The target is a four-helix bundle copper-binding protein from Bdellovibrio, and the binder is a minibinder of 63 residues that lays two helices against it. The chosen site sets two chemical demands side by side. Its middle is greasy, with I57, I60, L63, I64, L71, L82, L85 and V89 offering surfaces that water covers poorly. Around them stand acids, E53, E66, E77, D81 and E88, which keep their charge and want a positive or hydrogen-bonding partner. A binder has to cover the first group without stranding the second. Structures and outcomes alike are computed, not measured, so experiments could show binding effects that differ from those described here.

Target sequence: MAENYSQSSLNGQHEHETSAMQQCIDNCTECSHLCLQLVPHCLDMGGEHASSEHISILQICSLICETSAKLMTLDSEFHHDLCRLCAEVCKACATDCERLAQGDEMMIDCVEVCRRCAESCERMSAH

Starting binder, the initial reference: GKLTKKQKKIYKKLLKKAEKAAKKVNKQIAKANKKGDSSAKTYKILYKQLQLIIKMIKKILKN

Structure prediction before any mutation:
Amino acid sequence: MAENYSQSSLNGQHEHETSAMQQCIDNCTECSHLCLQLVPHCLDMGGEHASSEHISILQICSLICETSAKLMTLDSEFHHDLCRLCAEVCKACATDCERLAQGDEMMIDCVEVCRRCAESCERMSAH
Amino acid sequence: GKLTKKQKKIYKKLLKKAEKAAKKVNKQIAKANKKGDSSAKTYKILYKQLQLIIKMIKKILKN
């Protein structure tokens, strides 16, 4: 563990940027996991839920969110570019999930998580 | 399923952005390799992930 005293006073200005980045990392991590879990869920539902385009956007969203979270964790200079891409993918995924949700709780959760992730990614791409 | 006109536009935009990001990462790999910077390994992993995304988008658009 770190020292007994809180790191907050030593990380004042850095803490503000780190907190926003950590929120984006957490959102991307949650979005990545949920989109991945939705793949077998939607395949089991069948029909348009199992369509190649729906399954593909879930897989792409899961992968780009995972990649974006890793870049931010590494404090890579590329996280701005990838977050810009991630935000667009999350918006596309949320729109597709909203169209197909039909009251399914897991898909409704995915819409909300993807939109929250997109908003945080847009903020990271601007900074 | 079949892509709508809106979906096709979105995927084409995503492809362009992914290819741009991959080119930037590839340049950084070359830069890091010249310096002997250990970050090159991480960038290579990220490049492979971007290439997978690009391949998936291209496959979708090919239909």

In the reference, helix 1 of the binder sets Y11 against target I57, and helix 2 sets L52 on L63 and I53 on L63 and I64. The variant Y11→R/L52→R/I53→Q replaces all three. Computed binding goes down by a large margin, and the reference stays. The model settles on no dependable placement for the new side chains, so there are no new contacts to read. The likely trouble is that two charges and an amide replace side chains that were covering a greasy surface, though the three effects cannot be separated.

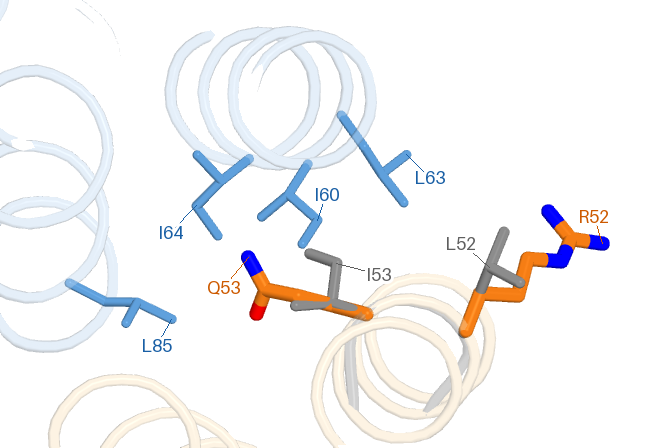
Close-up of I53→Q and L52→R laid onto the earlier design's pose, with target residues I60, L63, I64 and L85; the old side chains are gray, the new ones orange and the target's residues blue. Dashes in these pictures mark polar contacts in a single prediction; the discussion ignores those that don't recur across predictions.

Y11→E changes helix 1 alone, at the tyrosine that lies on target I57. The predicted effect is negative, and the reference is kept. No trustworthy pose comes with it, so the reason is inferred from chemistry: a carboxylate is a poor partner for an isoleucine, and target E53, nearby, carries the same negative charge.

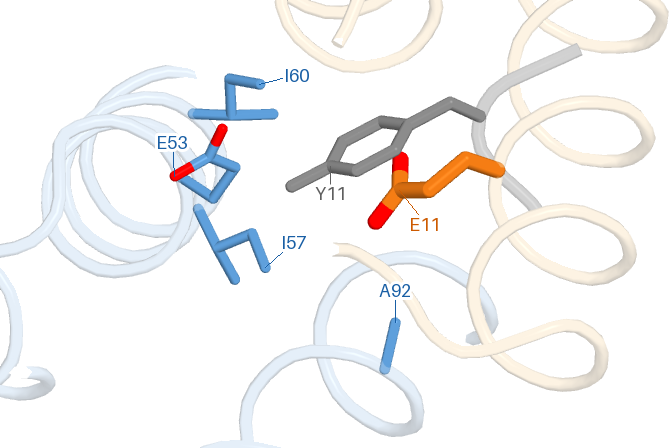
Close-up of Y11→E with target residues E53, I57, I60 and A92.

Next, Q7→A/A18→L/L50→V. On helix 1, Q7 only grazes target E53, D96 and R99, and A18 only grazes L85; on helix 2, L50 packs against L82. By the score this variant is inferior, and none of it is carried forward. Its placement is too uncertain to show what the new residues touch. Valine is smaller than leucine and may cover less of L82, but with three substitutions made together that remains a guess.

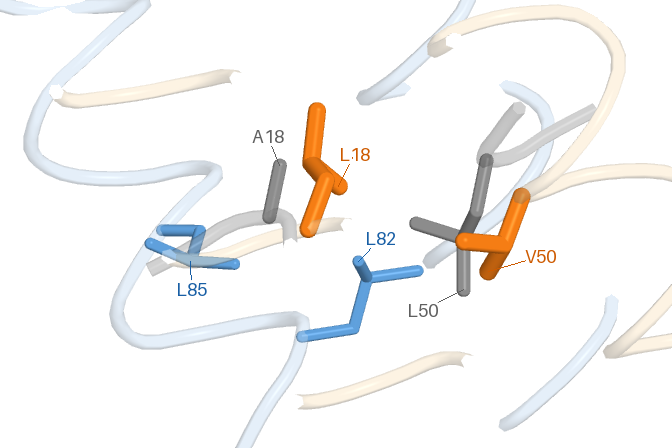
Close-up of A18→L and L50→V with target residues L82 and L85.

Y43→L/I60→E works at two places on helix 2. Y43 rests on target F78, and the binder's I60, near the end of the helix, rests on target S56. Computed binding barely moves, and the reference stands. L43 still covers F78, while E60 hydrogen-bonds to S52 and S56 but sits close to E53, a like charge. Gains and costs may simply cancel.

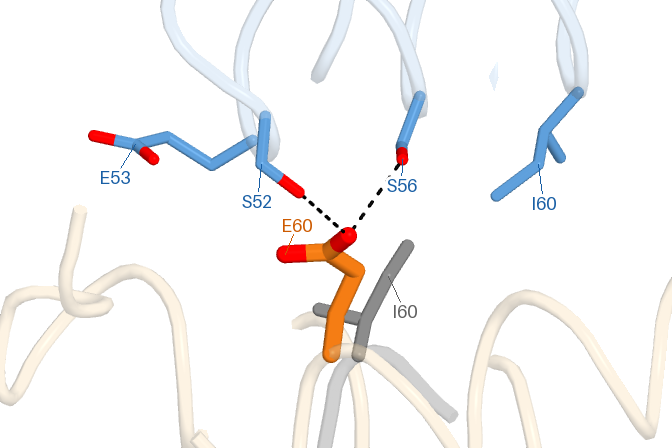
Close-up of I60→E with target residues S52, E53, S56 and I60.

A18→E/L50→N returns to the two positions that face target L85 and L82, the first with a light touch and the second with firm packing. The variant is predicted to diminish binding strongly, and the reference is unchanged. The model gives no reliable pose. An acid and an amide are both poorly matched to leucines, which may be the cause, but the pair does not show which substitution costs more.

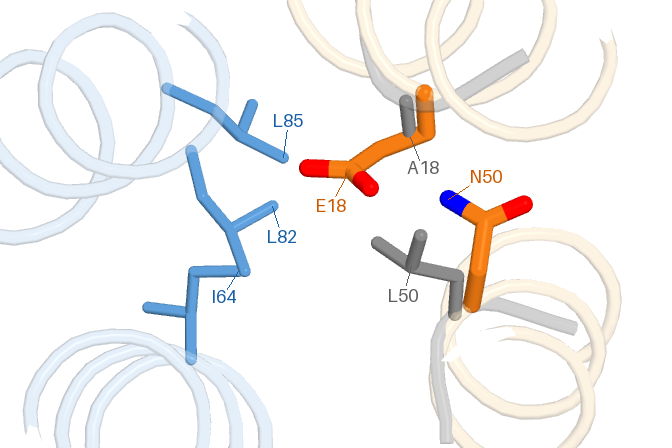
Close-up of A18→E and L50→N laid onto the earlier design's pose, with target residues I64, L82 and L85.

K13→Y/L50→W swaps a lysine of helix 1 that forms a salt bridge with target E88, and again the leucine of helix 2 on L82. The score puts it far below the reference, which remains in place. Once more the new contacts cannot be read with confidence. Tryptophan is much bulkier than leucine and may not fit where L50 sits, though K13→Y could share the blame.

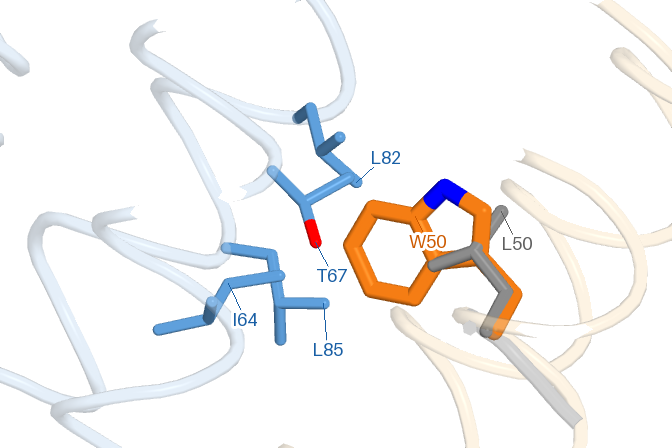
Close-up of L50→W laid onto the earlier design's pose, with target residues I64, T67, L82 and L85.

G1→I alters the loop at the start of the chain, where the glycine just reaches target S52 and E53. The predicted effect is close to nil, so the substitution is not kept. I1 now lies against E48, an acid that gives a greasy side chain little to gain. Elsewhere the binder's N63 picks up a hydrogen bond to E53, while K13 loses its salt bridge with E88, an exchange that may leave the total level.

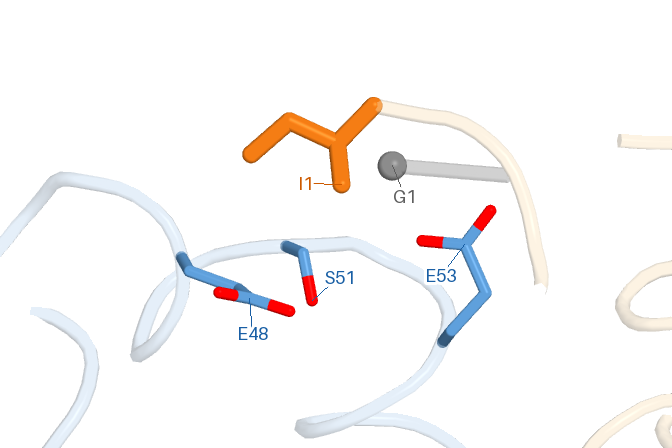
Close-up of G1→I with target residues E48, S51 and E53.

S39→K sits at the start of helix 2, where the serine has no lasting contact with the target. The variant is predicted to boost binding, and K39 is carried forward into a new reference. The lysine makes no steady contact either, so the pose does not explain the gain. A general attraction between an added positive charge and an acidic target is possible.

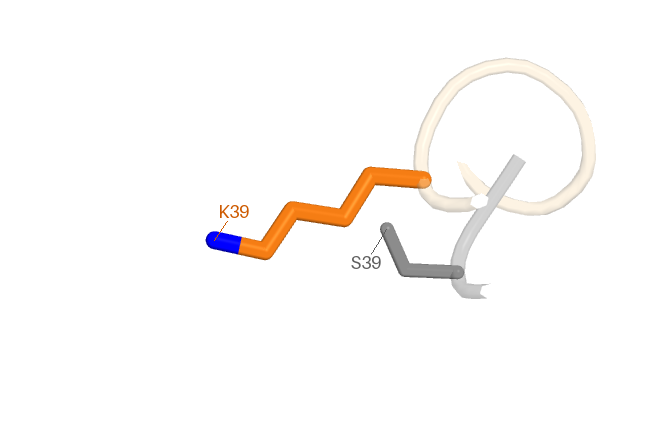
Close-up of S39→K, with no target residue close enough to be drawn.

L52→M tests a milder change on helix 2, at a leucine that packs on target L63. Computed binding stays about level, and L52 is retained. M52 keeps the same partner. Both side chains are greasy and of similar size, which probably explains why so little changes.

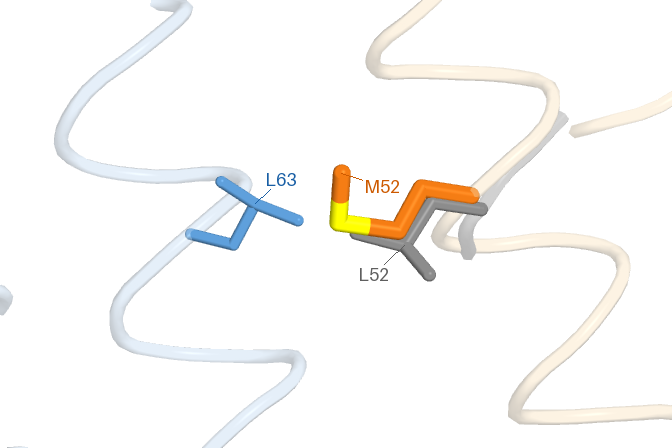
Close-up of L52→M with target residue L63.

K31→R lies near the end of helix 1, where the lysine holds no steady target contact. This variant is superior by the score, and R31 joins K39 in the reference. The arginine itself only brushes target E77. Around it, K20 gains a salt bridge with D81 and K39 a hydrogen bond to the backbone of L74, while L52, M56 and I60 of the binder lose their packing on L63, Q59 and S56. Better-answered acids may account for the gain, but the link to position 31 is indirect.

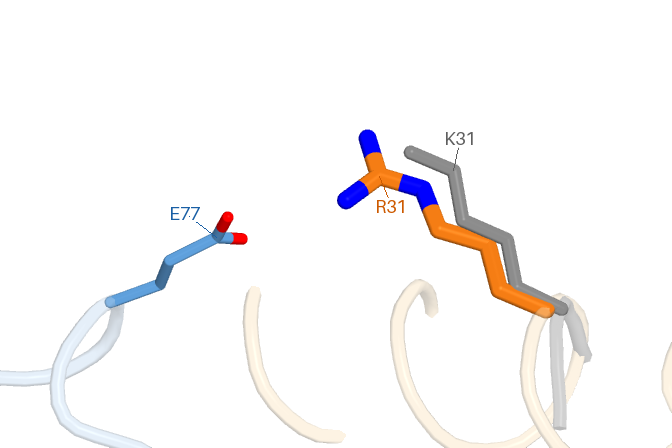
Close-up of K31→R, with the old binder laid onto the new pose and target residue E77.

I53→L keeps a greasy residue on helix 2, where the isoleucine covers target L63 and I64. No clear change in computed binding follows, and I53 stays. L53 holds both partners and adds T67. Y11 also gains a hydrogen bond to S56, yet L14 loses its packing on E88 and V89. The two side chains are equal in size and similarly greasy, so a near-even result is reasonable.

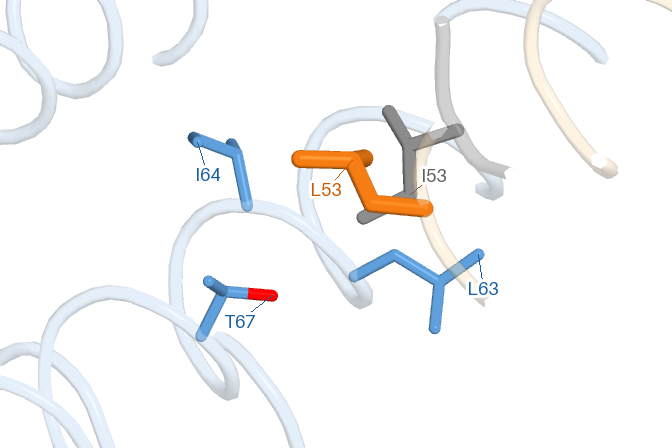
Close-up of I53→L with target residues L63, I64 and T67.

K2→D/L46→P/L50→M spans a loop and helix 2. K2 hydrogen-bonds to target E53 through its backbone, L46 packs on K70 and L71, and L50 now packs on T67. Overall the predicted effect is roughly neutral, and the reference holds. D2 merely grazes E53, P46 keeps L71 but not K70, and M50 has only light contact with T67, L71 and L82. New contacts elsewhere, among them a salt bridge from K17 to E88, may offset those losses.

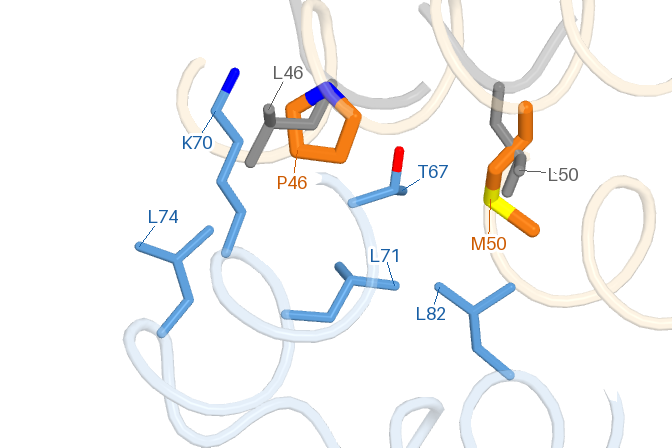
Close-up of L46→P and L50→M with target residues T67, K70, L71, L74 and L82.

Q28→E changes a glutamine of helix 1 that hydrogen-bonds to target D75 and packs on F78. Computed binding goes down, and Q28 is kept. E28 still lies on F78, but its negative charge now sits near that of E77, and the hydrogen bond to D75 is gone. Repulsion between like charges is the plain reading, and the loss of K20's salt bridge with D81 may add to it.

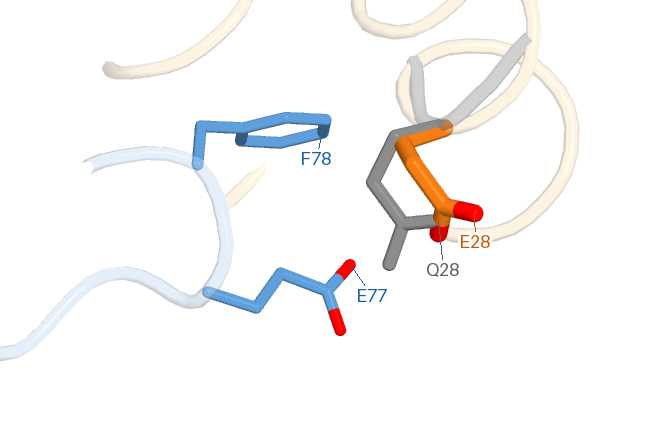
Close-up of Q28→E, with the old binder laid onto the new pose and target residues E77 and F78.

L14→W/M56→L pairs the two helices. L14, on helix 1, packs on target E88 and V89; M56, on helix 2, packs on L63. The predicted effect is positive and large, and both substitutions enter the reference. W14 spreads over I60, L85, V89 and A92, while L56 covers Q59 and I60. Y11 gains a hydrogen bond to E53, and K17 takes up a salt bridge with E88. The broad aromatic surface of tryptophan probably helps, but nothing here isolates it from M56→L.

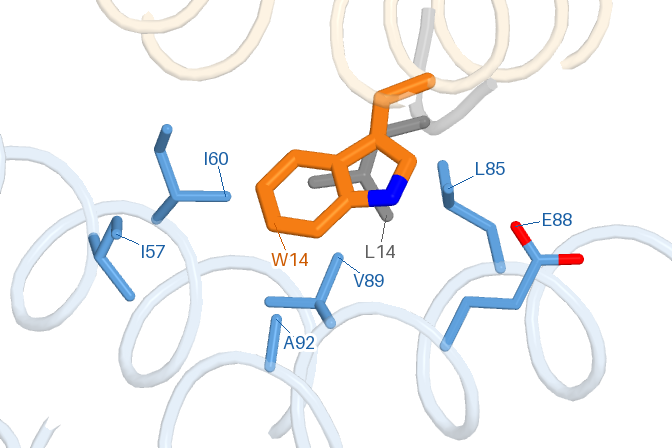
Close-up of L14→W with target residues I57, I60, L85, E88, V89 and A92.

Y11→F removes only a hydroxyl from helix 1, at a tyrosine that now hydrogen-bonds to target E53 and packs on it. The variant is inferior by the score, so Y11 remains. F11 turns to I57 and has no hydrogen bond to E53. The lost polar partner for that acid is the likely cost, since the aromatic ring is still there.

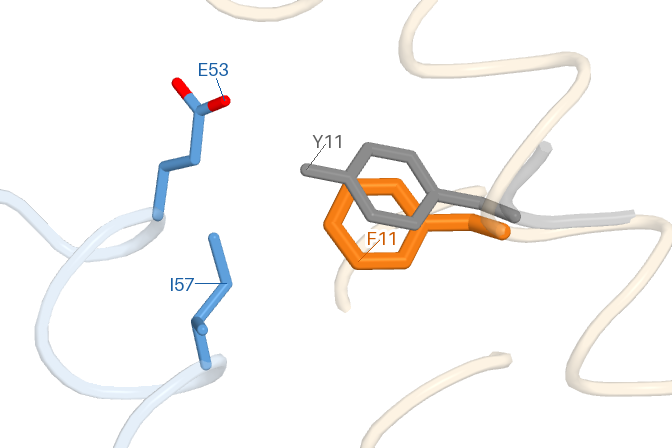
Close-up of Y11→F with target residues E53 and I57.

K24→N/L46→A/N63→A touches both helices and the tail. K24 packs on target F78 and forms a salt bridge with D81, L46 packs on T67, K70 and L71, and N63 just reaches S52. The variant is predicted to boost binding, and all three substitutions are carried forward. N24 keeps F78 but gives up the salt bridge, A46 only skims T67 and L71, and A63 touches nothing steadily. Elsewhere V25 packs on L71, Q28 hydrogen-bonds to S76, and K39 regains the backbone of L74. The smaller A46 may leave room for neighbors to settle, but the direct contacts mostly shrink, and the three effects stay entangled.

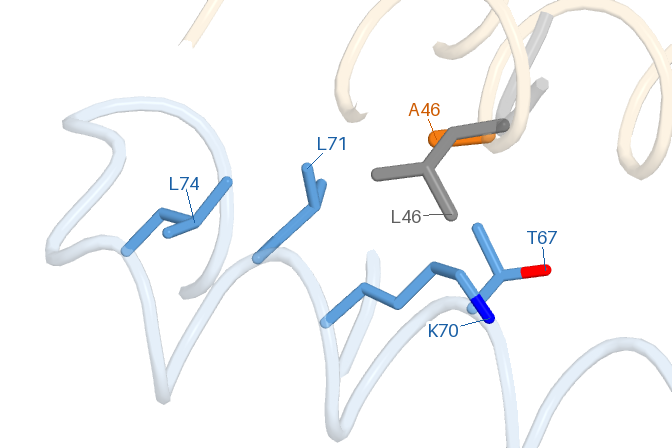
Close-up of L46→A with target residues T67, K70, L71 and L74.

This last reference is the best design overall, far ahead of the start by the score. It carries S39→K, K31→R, L14→W, M56→L, K24→N, L46→A and N63→A.

Final binder: GKLTKKQKKIYKKWLKKAEKAAKNVNKQIARANKKGDSKAKTYKIAYKQLQLIIKLIKKILKA

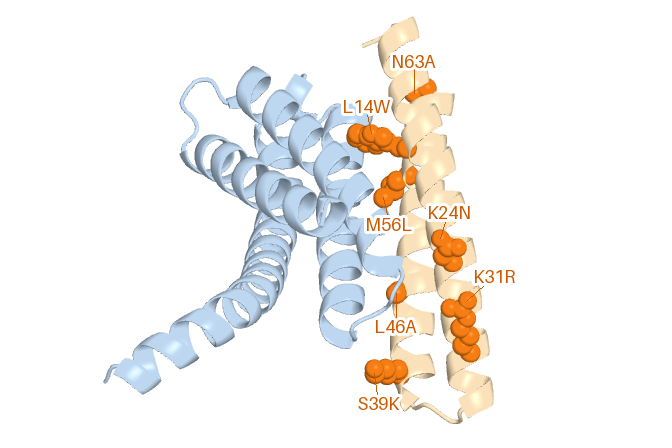
The whole final complex, with the target pale blue, the binder pale orange and the side chains that differ from the start as orange spheres.

What the predictions favor is a greasy center with polar, mostly positive surroundings. On helix 2, positions 52 and 53 lie by target L63 and I64 and accept a swap of one greasy side chain for another; the variant that made them charged or polar, along with position 11, fares badly. Position 50 appears to want a leucine or something close to it: valine, asparagine and tryptophan all appear in losing combinations, methionine in a neutral one. On helix 1, W14 covers L85, V89 and A92, and L56 on helix 2 covers Q59 and I60, though their credit is shared.

Position 11 wants a tyrosine, with both its ring and its hydroxyl, beside I57 and E53. Position 28 wants a neutral polar side chain that can also lie on F78. Positive charge suits the acidic surroundings: in the final model K17 pairs with E88 and R31 with E77, and K39 reaches the backbone of L74. Not every salt bridge is essential, since K24's is given up in a variant that improves. Position 46 tolerates a small residue, at least in company.

The main thing to avoid is negative charge facing the target's acids, as at positions 11 and 28, although E60 is tolerated alongside Y43→L, where serines offer it hydrogen bonds. The other is placing polar or oversized side chains against the leucines at the center.